# Tuning a nanobody against a bacterial PIN domain

This site on a bacterial PIN domain-containing protein mixes hydrophobic side chains on strands and helices with polar and charged groups on nearby loops. A binder has to cover the former without stranding the latter, since polar groups stripped of water need new partners.

Target: MSYLVDTNILLRLVQKSSPMHVDTQRAIFLLKQQGELLYIIPQNIIEFWAVCTRPINSNGLGISISEAVKTSEQLKKIFILQLDTPGIFGEWESLIVQYQVMGKKVHDTRLVAAMATHKITHLLTFNVDDFQRFSEIIVVDPRTLTS

Starting nanobody (VHH): EVQLQASGGGLVQAGGSLRLSCAASGRTSGIAAMAWFRQAPGKEREFVTAIVWRLGVTSYTDSVKGRFTISRDNAKNTVYLEMNSLKPEDTAVYYCATLIGTLRGPFPSPESFNYWGQGTQVTVSS

A model of the two together, with the target as the first chain:
């Protein structure tokens, strides 16, 4: 089985002051020790970059471009980047109709479309409620991964 | 709110084959995965195989790889287990299980599955 690592996991992994940082580190460690493959997609890196470089007073991390480059390269060493393929957009169109998805939730649906196309079965995320409707995937909260 | 009915067990000689089925009924929308577990006398229930429902991705415990095949019929909400080259150590009660909602604990541990069938006995004679 394989895991996609959601953007909020990436943020908590690099944000050492976050109260969720320890849960994040433990979840990634346990999954790697179990031999699980941990993936990211371009959408995750793009969203990570947007939050990282956004000002702190606008709910971002306020980091410089050079820091964002370094951090993104480190994430690509930890996780396997699965690039987009032509079929993802068509899968996304099918899913938004099937689940009648509206507004900003269409971005979460694109992540599910990428998972379905790549045959990635599990999503590691703190935003469990946002993904529970999608029966294509198994949603995993880092806090429920106990040894 | 989901009921699982397993069937197809029986007595078979070593080297033989059996096919198990498990039909899900009730509120079956939202099934994320279905799995087979087994429990031999005096042992803990152990994972055998699983299928991610919509994607069709399969996983097998090492002792059954190459001998057992899981498949599904989405229209019937039914999962199958084709068991070939059966060994006496495959003797157990076989349980089907389903995962609906969020994974709780390591996949594929028994605690991660919400609904369970009654089981069907498989006996492999030497």
């Amino acid at each position: 089985m394989s895991y996609l690592v959601d953007t909020n996991i990436l943020l908590r992994l690099v944000q050492k002051s976050s109260p969720m940082h320890v849960d994040t580190q433990r979840a990634i460690f346990l999954l790697k020790q179990q031999g699980e493959l941990l993936y990211i997609i371009p959408q995750n890196i793009i969203e990570f970059w947007a939050v990282c470089t956004r000002p702190i007073n606008s709910n971002g991390l306020g980091i410089s471009i050079s820091e964002a480059v370094k951090t993104s390269e480190q994430l690509k060493k930890i996780f396997i980047l699965q690039l987009d393929t032509p079929g993802i957009f068509g899968e996304w169109e099918s899913l938004i109709v099937q689940y009648q998805v509206m507004g900003k939730k269409v971005h979460d649906t694109r992540l599910v479309a990428a998972m379905a196309t790549h045959k990635i079965t599990h999503l590691l995320t703190f935003n469990v409620d946002d993904f529970q409707r999608f029966s294509e995937i198994i949603v995993v909260d880092p806090r429920t991964l106990t040894s | 709110e989901v009921q699982l009915q397993a069937s197809g067990g029986g007595l078979v000689q070593a080297g033989g084959s059996l096919r198990l089925s498990c039909a899900a009924s009730g509120r079956t929308s939202g099934i994320a995965a279905m799995a087979w577990f087994r429990q031999a006398p005096g042992k803990e229930r152990e994972f055998v195989t699983a299928i991610v429902w919509r994607l069709g991705v399969t996983s097998y415990t090492d002792s059954v790889k190459g001998r057992f095949t899981i498949s599904r019929d989405n229209a019937k909400n039914t999962v199958y287990l084709e068991m070939n080259s059966l060994k006496p150590e495959d003797t157990a009660v076989y349980y089907c299980a389903t995962l609906i909602g969020t994974l709780r604990g390591p996949f594929p541990s028994p605690e991660s599955f919400n609904y369970w069938g009654q089981g069907t006995q498989v006996t492999v004679s030497s």

All structures are modelled, and each outcome comes from comparing predicted interfaces, with nothing measured. Residues are numbered sequentially along each chain, not by an antibody scheme. Every change is made in the binder, on the running best.

## Ser59→Val/Thr102→Met

What happens when small hydroxyl-bearing residues in CDR2 and CDR3 turn hydrophobic?

Prediction: The design scores far below the starting nanobody, which remains the running best. Ser59 lay against target Met1, while Thr102 touched target Val128 and hydrogen-bonded to Gln132. Losing that hydroxyl may matter, but the variant has no reliable pose and neither change is tested alone.

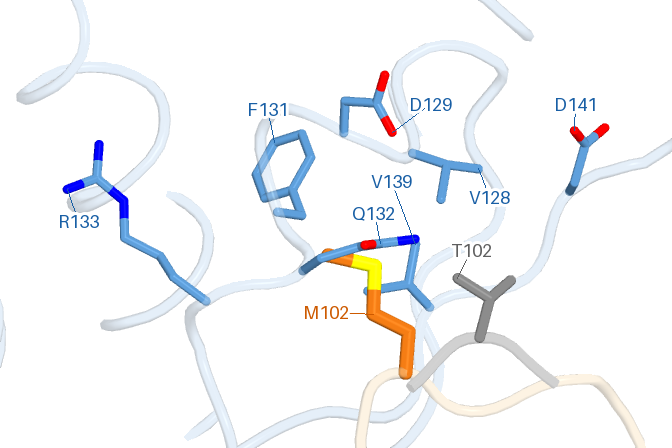
Thr102→Met laid onto the earlier pose near target Val128 and Gln132, with the old side chain gray, the new one orange and target residues blue. Dashes in these pictures mark polar contacts in a single prediction; the text follows the consensus of the predictions, so the two can differ.

## Phe107→Leu

Can an aliphatic side chain replace this CDR3 ring?

Prediction: A far weaker binder is expected, and the change is dropped. Phe107 rested against target Met1, His122 and Ile138. With leucine the binder cannot be placed confidently, suggesting that the broad ring anchors it.

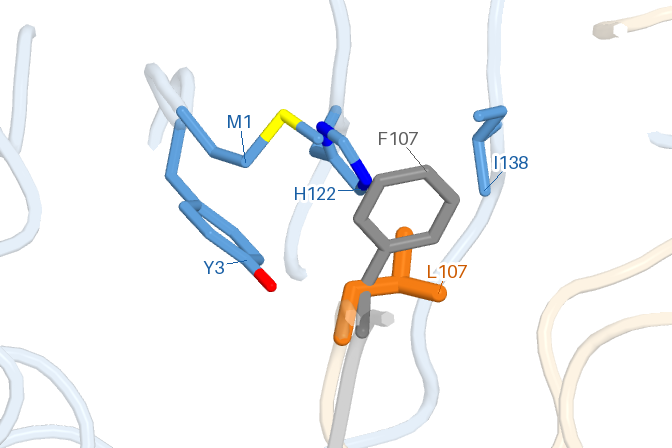
Phe107→Leu with target Met1, Tyr3, His122 and Ile138.

## Ala32→Lys

What does a long, positive side chain do in CDR1?

Prediction: It ranks higher and becomes the running best. Alanine only grazed the target. Lysine reaches target Ser135 and hydrogen-bonds to the backbone of Gln132, Phe134 and Ile137. Its ammonium group probably suits the carbonyl oxygens along this loop.

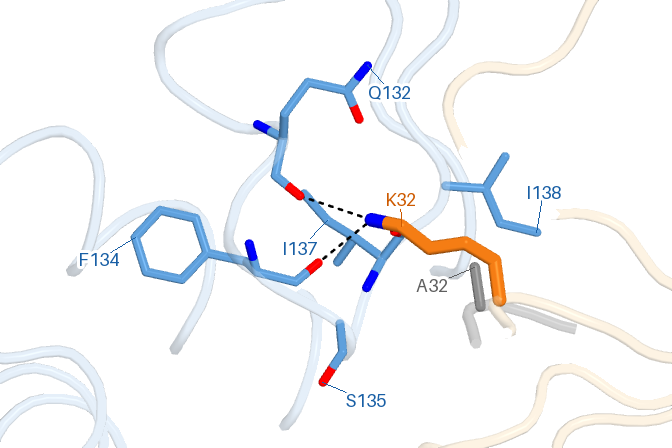
Ala32→Lys with target Gln132, Phe134, Ser135 and Ile137.

## Gly101→Tyr

How does CDR3 respond to a ring in place of glycine?

Prediction: The design scores level with the running best, so glycine stays. Both residues merely brush target Gln132, and the extra bulk finds no new partner.

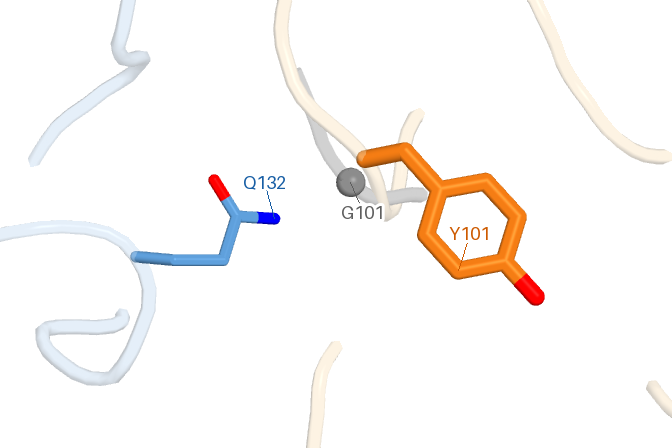
Gly101→Tyr with target Gln132.

## Ala33→Lys/Arg54→Gln

What if CDR1 gains a positive charge while CDR2 loses one?

Prediction: This pair ranks far lower and is discarded. Gln54 lacks arginine's salt bridge to target Glu136 and its hydrogen bond to Ser135. Lys33 presses on target Ile138, which alanine hardly reached, while binder Leu99 loses that contact and Lys32 loses its bond to target Gln132. Lost charge pairing, crowding or both could be responsible.

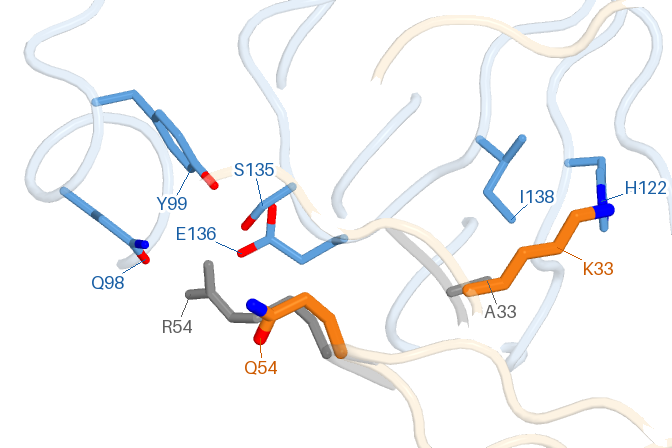
Ala33→Lys/Arg54→Gln with target Ser135, Glu136 and Ile138.

## Val52→Thr/Arg54→Lys

How does CDR2 fare with a new hydroxyl and a different cation?

Prediction: A stronger binder is expected, and both changes carry forward. Threonine, shaped like valine, still meets target Met1 and Thr121. Lysine keeps the salt bridge to target Glu136 but gives up the hydrogen bond to Ser135. No contact is gained, so the cause is unclear.

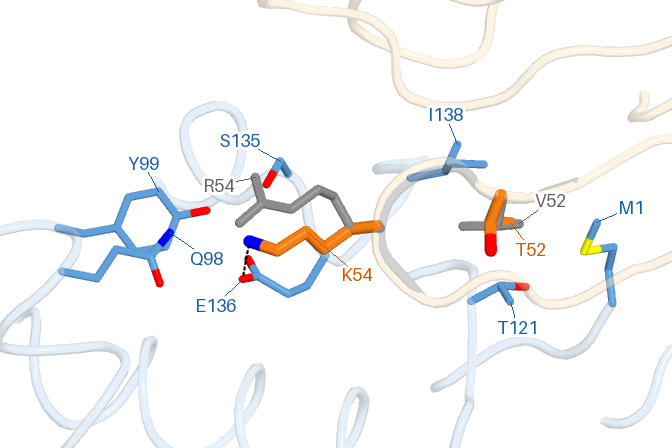
Val52→Thr/Arg54→Lys with target Met1, Thr121, Ser135 and Glu136.

## Ala50→Thr

Does a slightly larger residue matter here in CDR2?

Prediction: The ranking is about the same, and alanine is retained. Either residue only skims target Met1. Binder Phe107 picks up contact with target Ile138, without evident benefit.

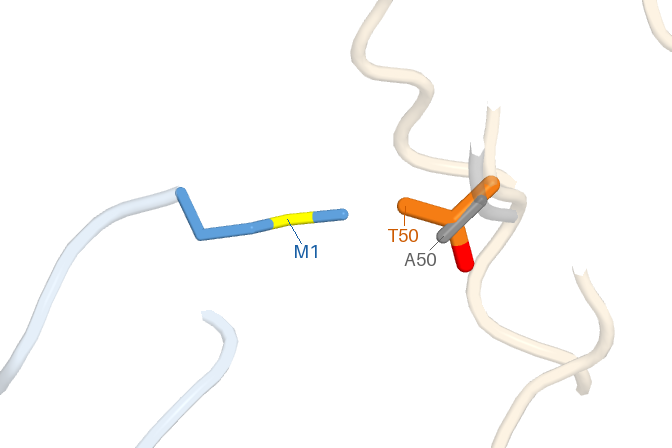
Ala50→Thr with target Met1.

## Arg104→Lys/Pro106→Phe

What follows from exchanging cations and adding an aromatic ring in CDR3?

Prediction: The design scores above the running best and replaces it. Proline scarcely reached target Gln34 and Leu145, whereas phenylalanine settles against both, plus Leu30 and Leu31. Lys104, like arginine, only grazes target Thr144, whose hydrogen bond shifts from the backbone of binder Leu103 to that of Gly105. Covering the leucines is the likeliest benefit, though the changes are not separated.

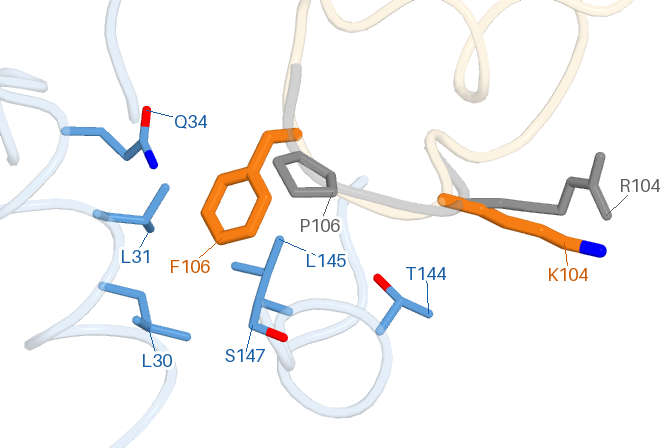
Arg104→Lys/Pro106→Phe with target Leu30, Leu31, Gln34, Thr144 and Leu145.

## Gly105→Trp

What does tryptophan do at the neighbouring CDR3 position?

Prediction: It scores far below the running best, and glycine stays. Tryptophan touches target Thr146, but glycine's backbone hydrogen bond to Thr144 disappears, and binder Leu103 leaves target Ile138. The loop may need glycine's small size or flexibility to lie close.

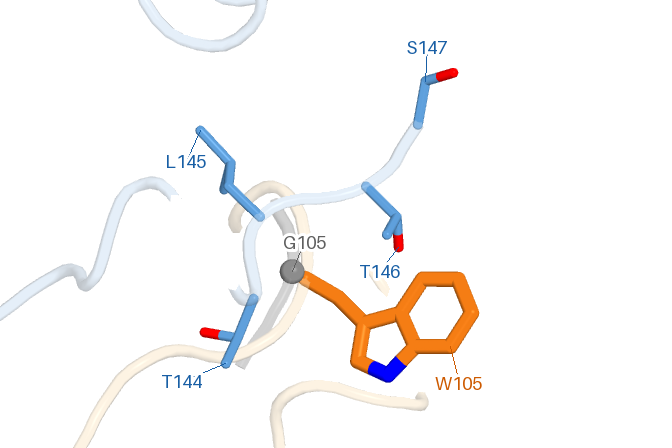
Gly105→Trp with target Thr144, Leu145 and Thr146.

## Thr52→Ser/Val57→Ile

What if one CDR2 residue shrinks and another grows?

Prediction: The pair ranks lower and is set aside. Serine largely loses threonine's contact with target Met1 and Thr121, while isoleucine meets target Lys119 and Thr121 just as valine did. Packing may be lost without compensation, but neither change is isolated.

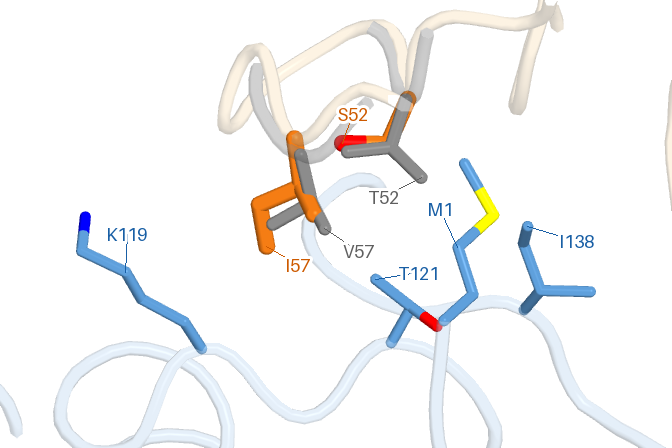
Thr52→Ser/Val57→Ile with target Met1, Lys119 and Thr121.

## Phe113→Trp

What is the effect of a larger ring late in CDR3?

Prediction: This is expected to be a stronger binder, and it becomes the running best. Neither ring makes lasting contact with the target, although binder Lys104 now rests on target Thr144. Tryptophan might support the loop's shape, but direct contacts do not explain the gain.

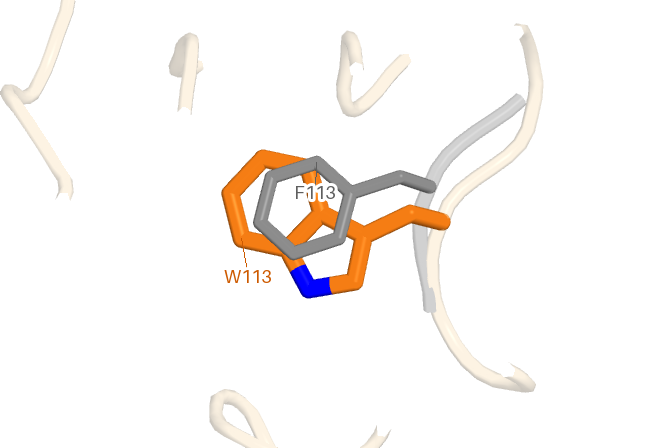
Phe113→Trp, with no target residue close enough to draw.

## Leu55→Ser/Val57→Gly

How does CDR2 manage with less hydrophobic bulk?

Prediction: It ranks far lower, so neither change is kept. Leu55 lay on target Ala116 and Glu136, and Val57 on target Lys119 and Thr121. Their replacements hardly reach the surface, probably leaving it uncovered.

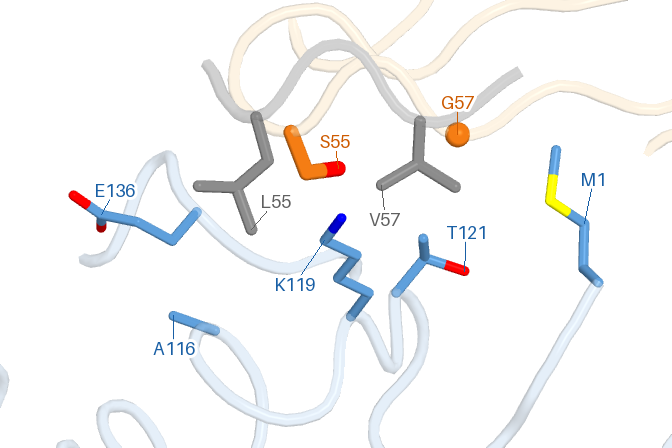
Leu55→Ser/Val57→Gly with target Ala116, Lys119, Thr121 and Glu136.

## Lys32→Arg

Does the kind of cation matter in CDR1?

Prediction: The designs score about equally, and lysine stays. Arginine keeps the hydrogen bond to the target's Gln132 backbone and lies against Ser135, but loses the bonds to Phe134 and Ile137. Either long, positive donor seems to suit this loop.

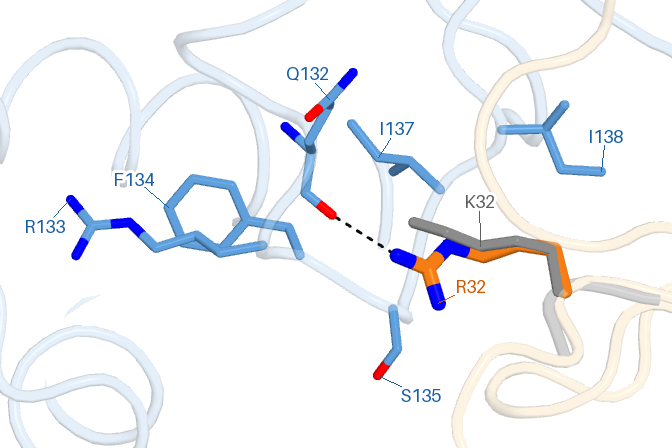
Lys32→Arg with target Gln132, Phe134, Ser135 and Ile137.

## Leu103→Phe

What happens when this CDR3 leucine becomes aromatic?

Prediction: The variant is expected to be a far weaker binder and is dropped. Phenylalanine keeps leucine's contacts with target Ile138 and Val140 and its backbone pairing with Val139, and adds His122. However, binder Gly105 loses its bond to target Thr144, suggesting that the ring displaces the adjoining loop.

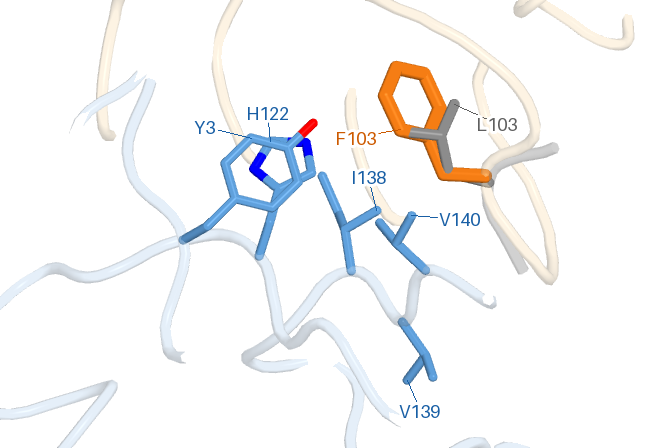
Leu103→Phe with target His122, Ile138, Val139 and Val140.

## Gly105→Ile/Phe106→Leu

How do branched aliphatic residues behave at these CDR3 positions?

Prediction: They score far below the running best and are not adopted. Ile105 touches target Ser147 but lacks glycine's bond to Thr144. Leu106 keeps target Leu30 and Gln34 while losing Leu31 and Leu145. New backbone bonds form to target Thr146, but binder Thr102 and Leu103 lose packing, so the loop appears to shift into a poorer fit.

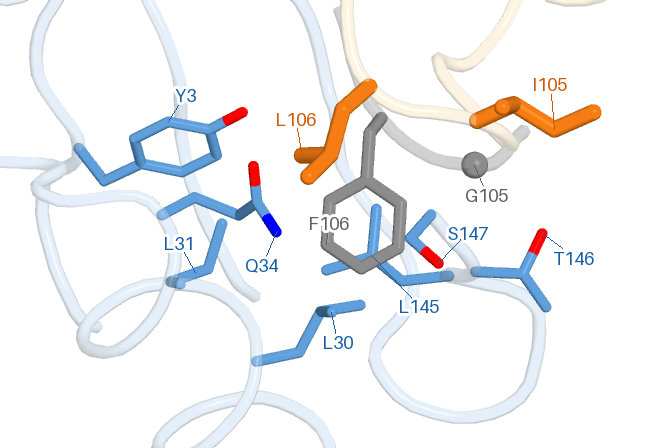
Gly105→Ile/Phe106→Leu with target Leu30, Leu31, Leu145, Thr146 and Ser147.

## Thr52→Ala/Leu55→Met

What comes of pairing a shorter CDR2 residue with a longer, flexible one?

Prediction: The design ranks alongside the running best, which is retained. Alanine mostly withdraws from target Met1 and Thr121. Methionine keeps leucine's contact with target Ala116, leaves Glu136, and reaches Met115, Ile120, Thr121 and Lys119, adding a backbone hydrogen bond to the last. Gains and losses may cancel.

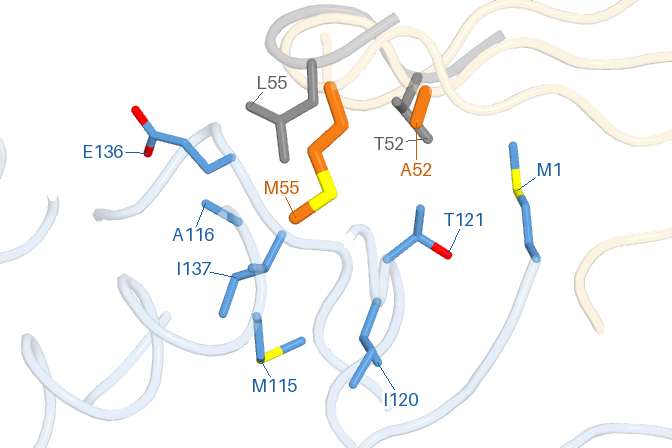
Thr52→Ala/Leu55→Met with target Met1, Met115, Ala116, Ile120 and Thr121.

## Leu103→Tyr/Phe107→Leu

Can an aromatic ring move from one CDR3 position to another?

Prediction: The result ranks far lower and is discarded. Tyr103 adds target His122 to leucine's contacts, while Leu107 keeps only target Met1, losing His122 and Ile138. The bond from binder Gly105 to target Thr144 goes too. Both changes echo earlier single losses, so both probably contribute.

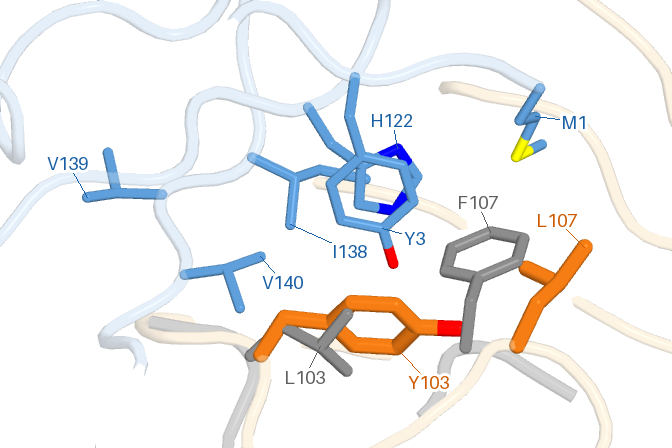
Leu103→Tyr/Phe107→Leu with target Met1, His122, Ile138 and Val140.

## Ala33→Trp/Thr58→Asp

What do a large CDR1 ring and a CDR2 acid bring?

Prediction: A far weaker binder is expected, and the running best stands. Asp58 loses threonine's faint contact with target Met1. Trp33 spreads over target Met1, Thr121, His122 and Ile138, but binder Thr52 loses Met1, Phe107 loses Ile138, and Lys32 loses its bond to target Phe134. Tryptophan may be crowding its neighbours, although aspartate could share the blame.

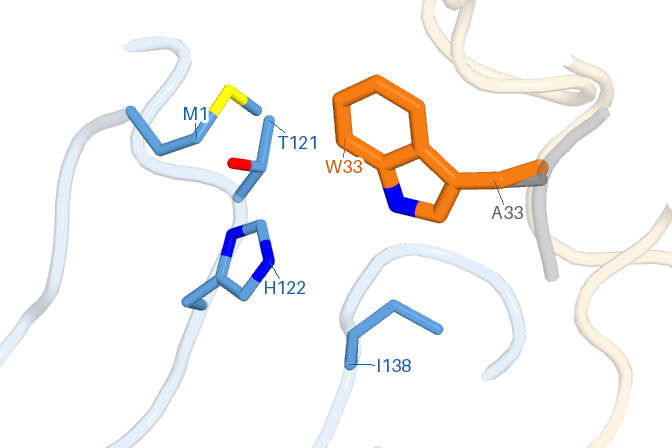
Ala33→Trp with target Met1, Thr121, His122 and Ile138.

## The resulting design

The overall best carries Ala32→Lys/Val52→Thr/Arg54→Lys/Arg104→Lys/Pro106→Phe/Phe113→Trp. It ranks far higher than the start, and its interface is modelled with confidence.

Final sequence: EVQLQASGGGLVQAGGSLRLSCAASGRTSGIKAMAWFRQAPGKEREFVTAITWKLGVTSYTDSVKGRFTISRDNAKNTVYLEMNSLKPEDTAVYYCATLIGTLKGFFPSPESWNYWGQGTQVTVSS

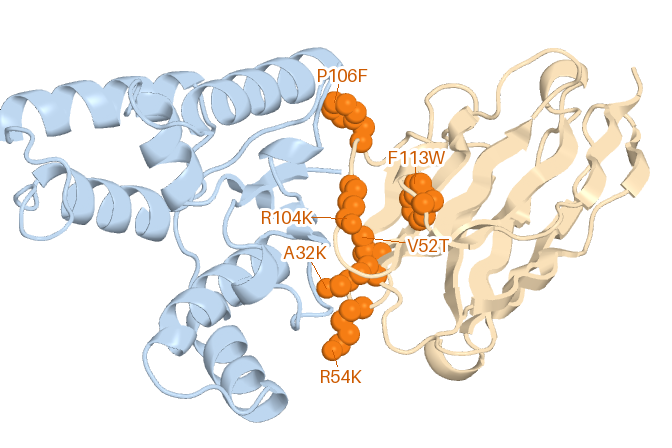
The final complex, with the target pale blue, the binder pale orange and side chains that differ from the start as orange spheres.

## What does this target want from a binder?

In CDR3, the predictions favor Phe107 against target Met1, His122 and Ile138, and Phe106 over target Leu30, Leu31 and Leu145. Binder Leu103 fits along the target's Val139 strand, while Gly105 bonds to target Thr144 and Thr102 to Gln132. Tryptophan is preferred at binder position 113, apparently for an indirect reason.

In CDR1 and CDR2, they favor lysine or arginine at 32 for the target's loop backbone, a cation at 54 for target Glu136, and hydrophobic bulk at 55 and 57 near target Ala116 and Thr121.

They argue against rings at binder position 103, bulk at 105 and leucine at 107. Large residues at 33 also look unfavorable, though they appear only in paired changes. Added contacts repeatedly fail to help when they come at the cost of a neighbour's packing or hydrogen bonds.